# Substitutions in a minibinder against a Wallemia SET domain-containing protein

The target is a SET domain-containing protein from Wallemia.

Target sequence: MTIEISATHPQPTHPGLIRVVKCPGEYMSYAVADRDIEKNQVLSYLDKATLAKNAYTSVQVSPTEHIELNSDLVYINHSCEPNVAFVVGIGGGVHDYYLKSLKNISKGEALEFFYPSTEYSMSQPFKCLCNTKSCLGEIKGAESIDKDTLNQFPLNDHIKLLKSL

Starting binder sequence: NEMREMMRELTEELAEFAREKGLTEVASLLERMLEEGNYYFSREFQDLVPDEGREYIGDFKAIMAKYGMRLPSGRKSPPVELN

This is the structural model for those sequences.
């Protein structure tokens, strides 16, 4: 488990914060809040994260580096109106990276982040099913999104750098 | 088993809705899943819904929520097989 992660890790990794709803099918499983969460809170540091190659499960943390989360945080799906965000590429390394809430979140509510906030060019683009007013239609990473549109979303520093924002 | 029966019922309700709204490709896919007894929601399903039925995504989500399911929006969640 040095560069890539195969599909499993010991579970649960975030009891009382996140519950995984496992569903048959491709990409069907998702994470929900396991308690009420106030907005603008640090929810978890990425304590189990390791440097990795770009993969469908990975999170990009700099212009060239990716991590595997190695935890139930991998079940946090995409929304064009997210309620959580990964804050990465900061401080002294991976131990300073964290997940934060962007909104008040009720217990049982799905946790979703804006994938282009970390992903510049995704290994598996998809047609977005978030059904929000802000929906971008297809999600390929920040590279494919014009600057004016992208600037309306929360973004990590490496995305701002790569997009000259 | 209970999960398998729940998935069949979900698939049937989605198929009926898609047929009623004239979403022919989505309906045909779901009806094939019912005929084959294979209730695995694939990437093909996930692409057809927004292609043919974007204005009905909310309705699909509501039907799925009745069964504790969500339309996936993402490509990071590891897969789970139906037994």

Every structure and outcome here comes from computed predictions of the interface, not from measurement.

## Helix 3 and the C-terminal loop

What follows from P50W/S77N, in the binder's helix 3 and long C-terminal loop?

Prediction: The pair is predicted to boost binding. W50 keeps proline's contacts with target K127 and L129, reaches G137 and hydrogen-bonds to the C128 backbone. Binder N77 retains serine's hydrogen bonds to target S29 and N77 while adding packing against S29 and Y75. Either larger side chain could be responsible. This variant becomes the template, the best design so far, on which new variants are built.

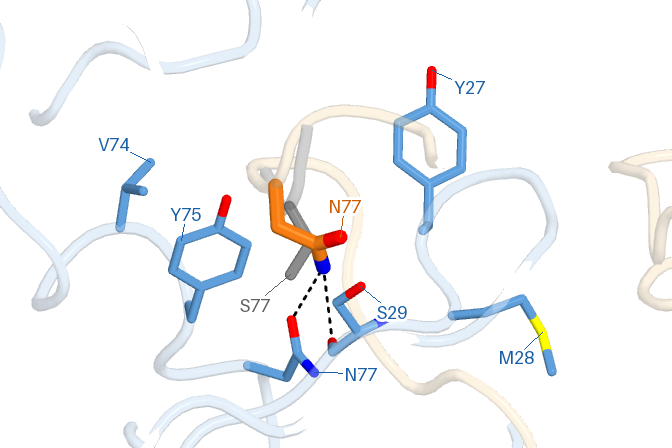
S77N beside target Y27, S29, Y75 and N77, with the old side chain gray, the new one orange and target residues blue. Throughout, dashed lines are the polar contacts of just the one model drawn; some don't hold up in repeat predictions, and the text doesn't count them.

How does M7A/S42E, in helix 1 and the loop before helix 3, fare?

Prediction: Predicted binding is reduced. Alanine gives up methionine's contact with target P24. Where serine only grazes target E26, E42 brings a like charge close. Lost packing and repulsion are both plausible causes.

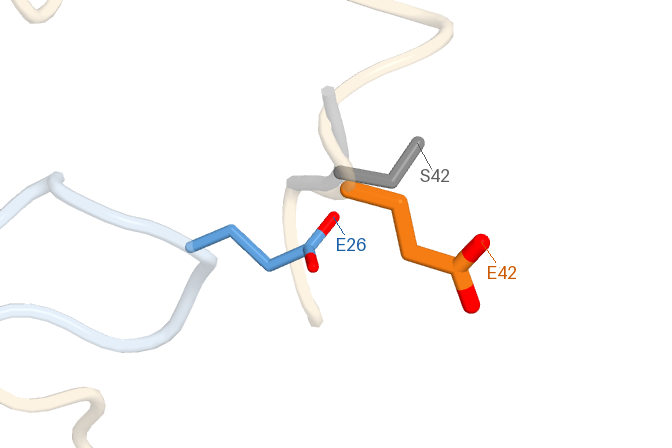
S42E beside target E26.

What does K21N/E25K do in helices 1 and 2?

Prediction: Predicted binding is essentially unchanged, so the template stays. Neither position engages the target steadily before or after, which probably explains why the altered charges matter little.

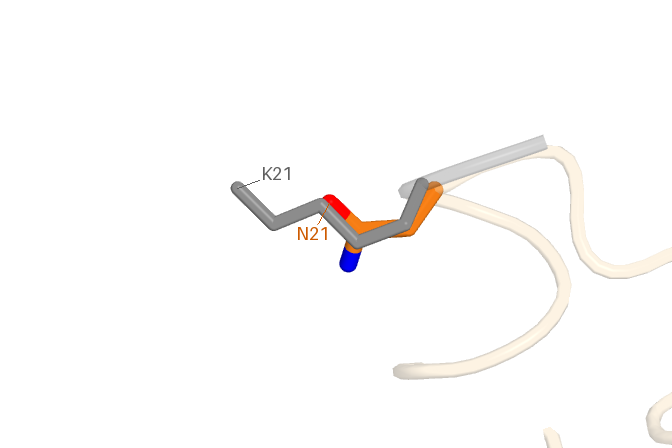
K21N, with no target residue near enough to draw.

What happens with W50H/V80P, in helix 3 and near the C-terminus?

Prediction: This variant is inferior by the score. H50 still rests against target K127 and L129 but loses G137 and the bond to C128. P80 loses valine's packing with target K22 and C23 and its backbone hydrogen bond with G25, perhaps because proline has no amide hydrogen to donate.

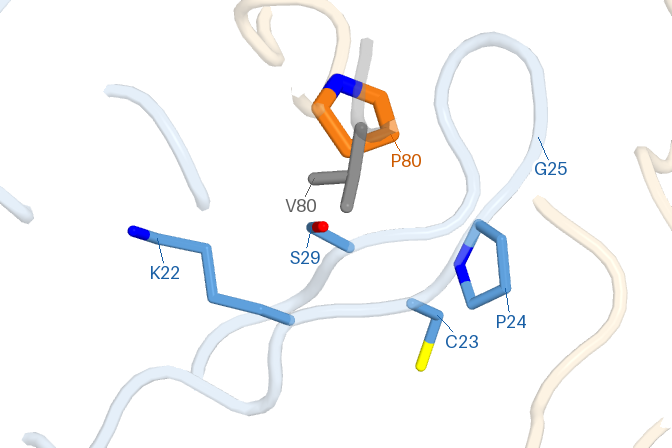
V80P beside target K22, C23, P24 and G25.

How does Q46Y/L71M, in helix 3 and the C-terminal loop, compare?

Prediction: It is about level by the score and is not kept. Y46 preserves glutamine's hydrogen bond to the target E26 backbone and adds packing against E26 and M28. Methionine, like leucine, offers target L129 a hydrophobic partner. Extra contacts evidently need not improve predicted binding.

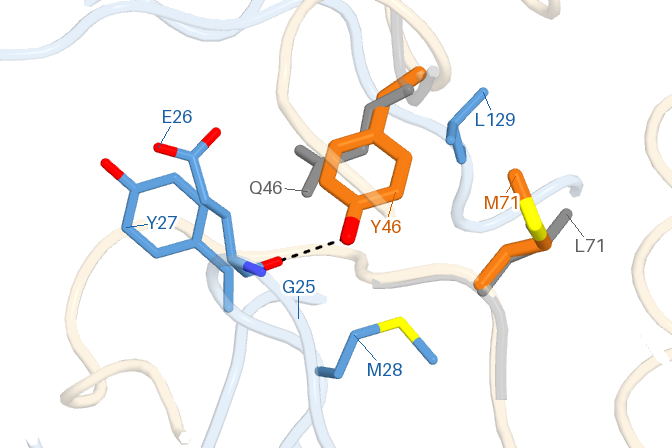
Q46Y/L71M with target E26, M28 and L129.

What is the effect of L71V/G74A, both in the C-terminal loop?

Prediction: These substitutions are predicted to diminish binding. The shorter V71 scarcely reaches target L129. A74 presses against target Y27 and N77, which glycine only brushes, and neighbouring binder S73 loses a hydrogen bond to the target H78 backbone. Valine may leave a gap, or the added methyl group may crowd the loop.

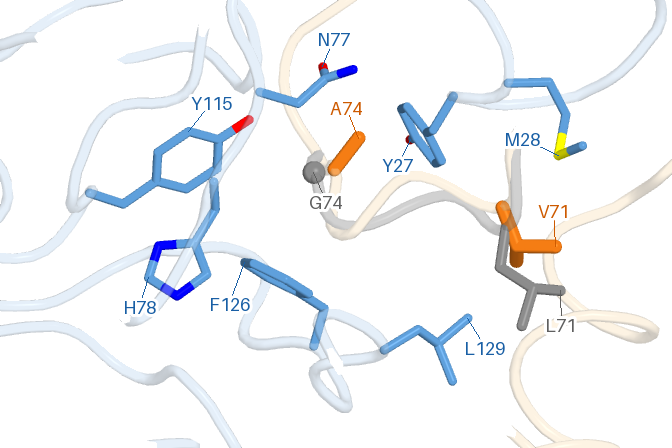
L71V/G74A with target Y27, M28, N77, H78 and L129.

## The helices and the loop beside target H78

What comes of T11I/L14M, within helix 1?

Prediction: The variant is superior by the score and becomes the template. Neither position touches the target steadily in either design, so direct contacts do not explain the gain. Elsewhere, binder F41 gains packing with target C23 and a backbone hydrogen bond with P24, while binder R70 loses its salt bridge to target E112. Repacking within the binder may be adjusting the interface.

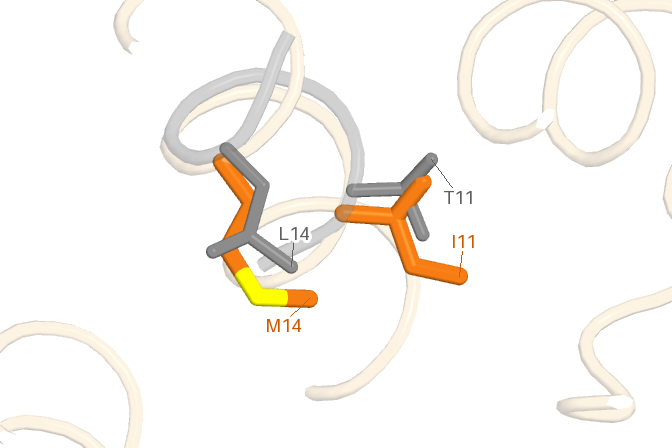
T11I/L14M, with no target residue near enough to draw.

How does I57F/S73V, in helix 4 and the C-terminal loop, perform?

Prediction: Predicted binding is reduced. F57 meets the same target residues as isoleucine, L129 and N131. V73 keeps the backbone pairing with target H78 but has no hydroxyl to replace serine's bond to the L129 backbone. That loss may matter, though binder F41 also lets go of target C23 and P24.

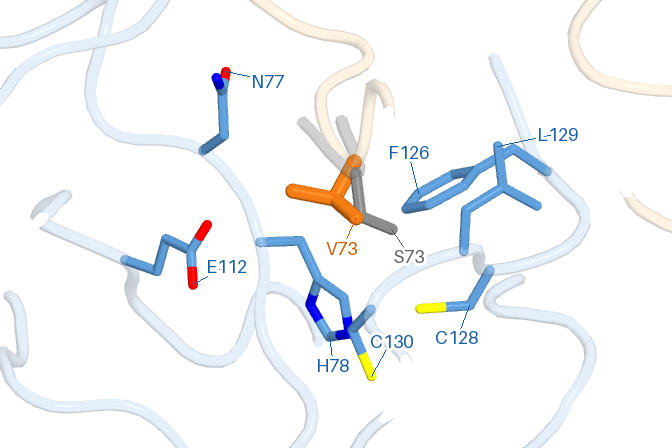
S73V among target H78, L129 and C130.

What results from S28D/W50H, in helices 2 and 3?

Prediction: Predicted binding is about unchanged, and the template stands. Binder position 28 makes no steady contact with either side chain. H50 keeps only target K127 among tryptophan's partners, and binder D47 now touches that lysine too. Tryptophan's wider reach thus seems dispensable here, which points toward V80P in the earlier decline, although that variant comes from a different template.

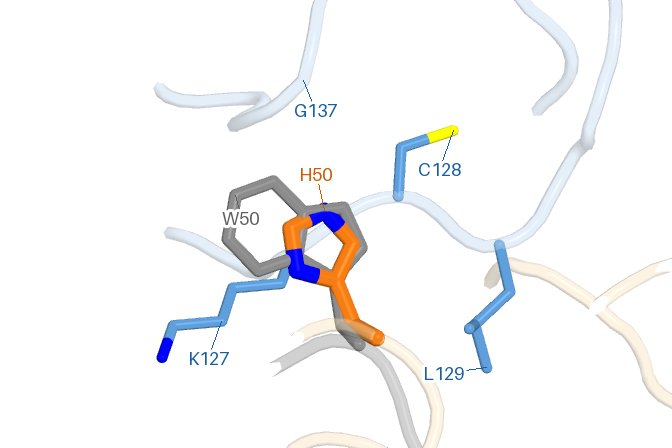
W50H beside target K127, C128, L129 and G137.

What does R75E/L82F do to the C-terminal loop?

Prediction: The pair is predicted to diminish binding. E75 retains arginine's packing against target Y27, Q124 and F126, adds M122 and hydrogen-bonds to Q124, but its backbone no longer bonds to Y115. F82 lies against target P24, as leucine does. The lost bond, the reversed charge or the bulkier ring could each contribute.

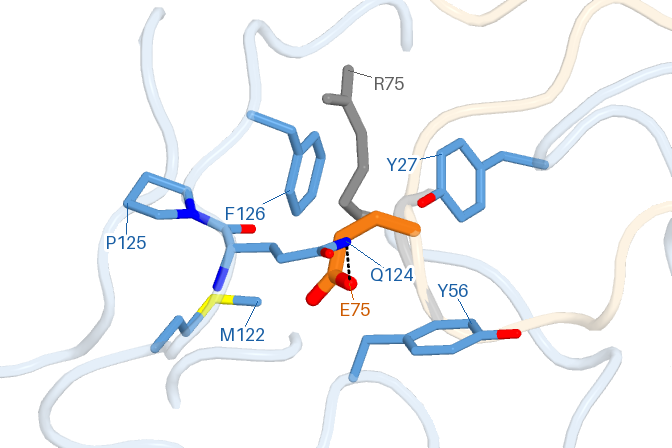
R75E among target Y27, M122, Q124 and F126.

What about G68A/S73H, earlier in the same loop?

Prediction: Predicted binding is greatly reduced, and the binder shifts on the target. A68 loses glycine's faint touch with target Y30. H73 makes no steady contact, whereas serine engages target H78, L129 and C130. A ring may not fit serine's space, though replacing the flexible glycine could also distort the loop.

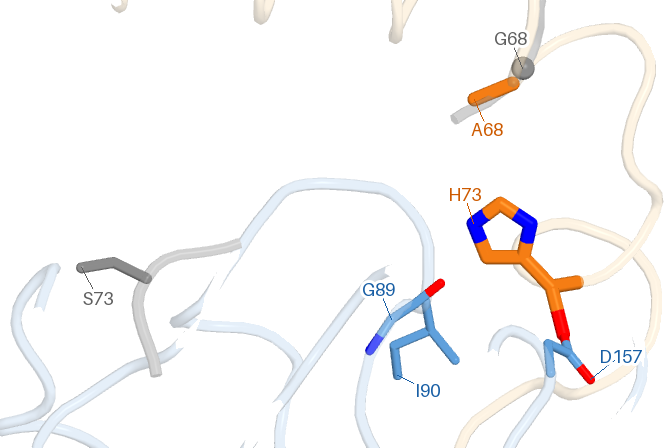
G68A/S73H, with the template superimposed on the variant and target G89, I90 and D157 drawn.

How does S73L/R75K, in the middle of that loop, compare?

Prediction: It is far inferior by the score. L73 keeps the backbone pairing with target H78 and packing against L129 and C130, but loses the bond to L129. K75 packs much as arginine does, without the backbone bond to target Y115. These losses do not clearly explain so large a drop. Still, valine, histidine and leucine at binder position 73 all accompany declines, suggesting a preference for a small polar residue.

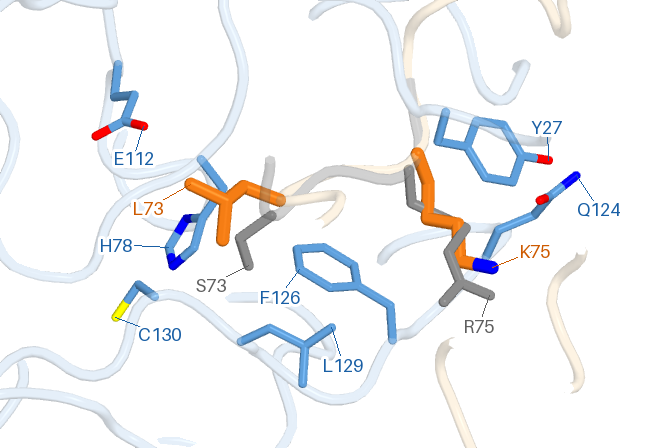
S73L/R75K with target Y27, H78, Q124, F126, L129 and C130.

## The loops around target K22 to Y30

What follows from P78A/V80L, near the binder's C-terminus?

Prediction: The substitutions are predicted to diminish binding. Position 78 moves from target V74 and Y75 to Y27. Position 80 abandons the target's K22 to G25 stretch for packing and a hydrogen bond with Y56. The tail appears rerouted, perhaps because it loses proline's rigidity or valine's compact fit.

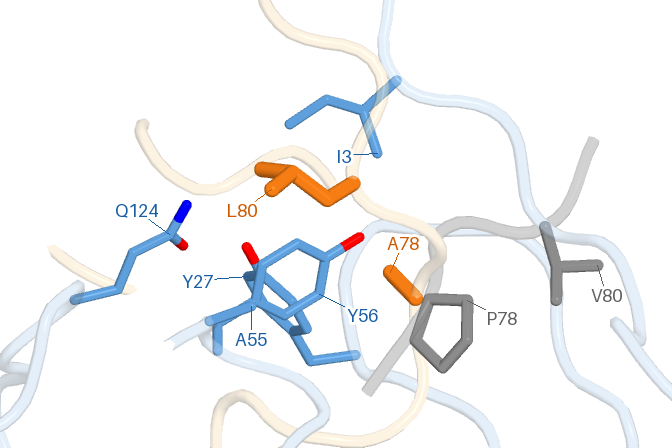
P78A/V80L, with the template superimposed on the variant and target Y27 and Y56 among the residues drawn.

What happens with F41V/R54K, in the loops flanking helix 3?

Prediction: This variant is inferior by the score. V41 holds onto target M28 and the backbone bond with E26, but loses phenylalanine's packing against C23 and its bond with P24. Binder position 54 has no steady contact either way, so the missing ring is the likelier, though unproven, cause.

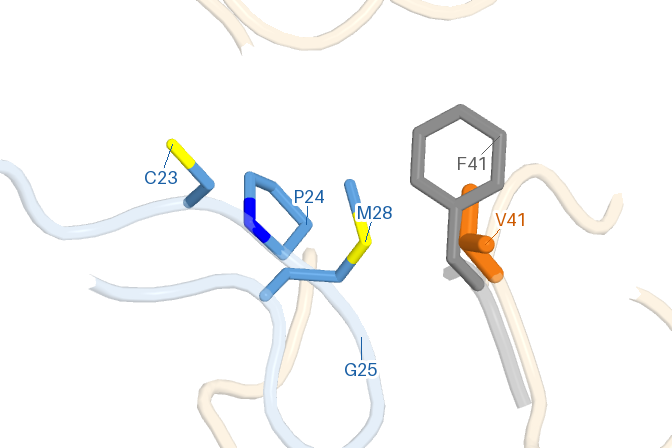
F41V beside target C23, P24, G25 and M28.

How does M64A/P78V, in helix 4 and the C-terminal loop, fare?

Prediction: Predicted binding is reduced. A64 loses methionine's marginal contact with target M28, and V78 touches target S6 in place of V74 and Y75. Both variants lacking P78 leave that patch, suggesting that proline helps seat the tail, although shortening M64 could also loosen the binder.

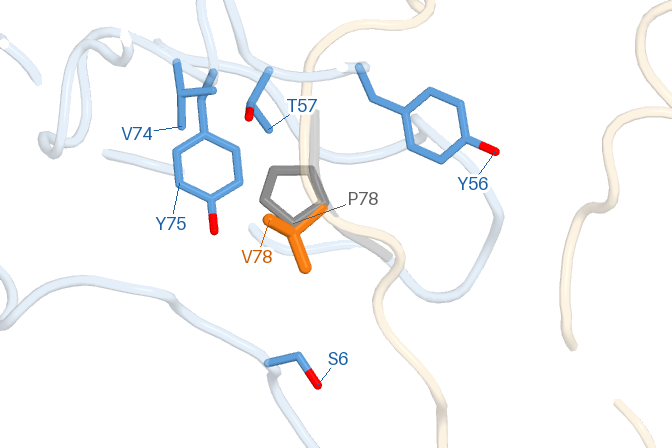
P78V with target S6, V74 and Y75.

What is the effect of S42T/R75S, one in each of these loops?

Prediction: Predicted binding is practically unchanged, and neither substitution is kept. Threonine, like serine, is uncharged and only skims target E26. S75 loses target Y27 but keeps Q124, F126 and the backbone bond to Y115, and adds a bond to the Q124 backbone. Arginine's charge seems unnecessary. The bond to target Y115, absent with both glutamate and lysine, may count for more.

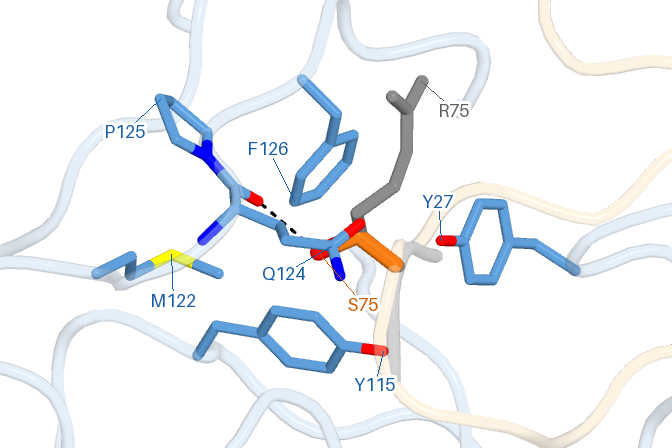
R75S among target Y27, Y115, Q124 and F126.

What comes of Y67F/R70Y, where helix 4 meets the C-terminal loop?

Prediction: The variant roughly ties with the template and is not adopted. Neither ring at binder position 67 contacts the target steadily. Y70 keeps arginine's contacts with target Y30 and A110, exchanging those with G108 and E109 for packing and a hydrogen bond with E112. The trade appears even.

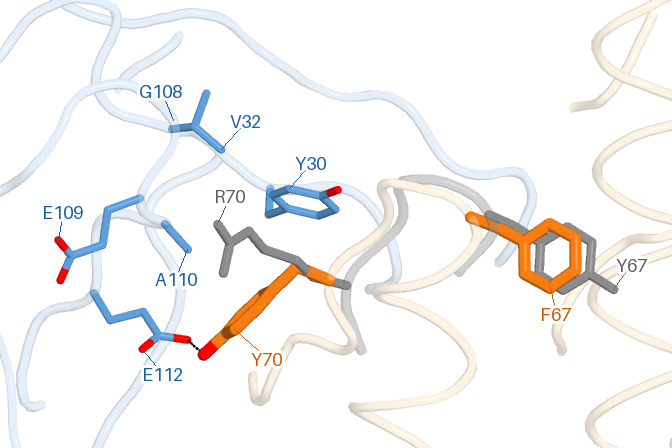
Y67F/R70Y with target Y30, G108, E109, A110 and E112.

## The whole interface

The best design carries T11I/L14M/P50W/S77N and is far superior to the starting binder by the score, with a confidently predicted interface.

Final binder sequence: NEMREMMRELIEEMAEFAREKGLTEVASLLERMLEEGNYYFSREFQDLVWDEGREYIGDFKAIMAKYGMRLPSGRKNPPVELN

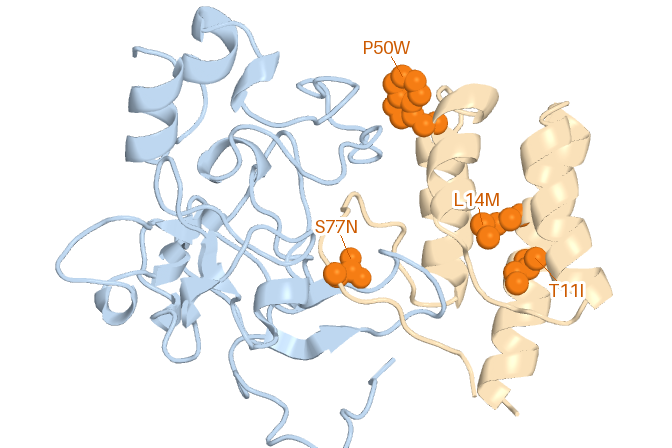
The final complex, with the target pale blue, the binder pale orange and the T11I/L14M/P50W/S77N side chains as orange spheres.

Because substitutions come in pairs, preferences at single positions remain inferences. The predictions favor a closely fitted C-terminal loop: small, polar S73 by target H78 and L129, hydrogen-bonding N77 by target S29 and N77, rigid P78 against target V74 and Y75, and compact V80 along target K22 to G25. They also favor aromatic F41 against target C23 and M28, leucine or methionine at 71 against target L129, and the I11/M14 pair away from the target.

Binder positions 46, 50 and 70 accept some alternatives, and 75 takes arginine or serine, both of which preserve the bond to target Y115. The predictions argue against larger residues at binder positions 73 and 74, shorter hydrophobic side chains at 7, 41 and 71, a negative charge at 42 beside target E26, and replacing P78 or V80.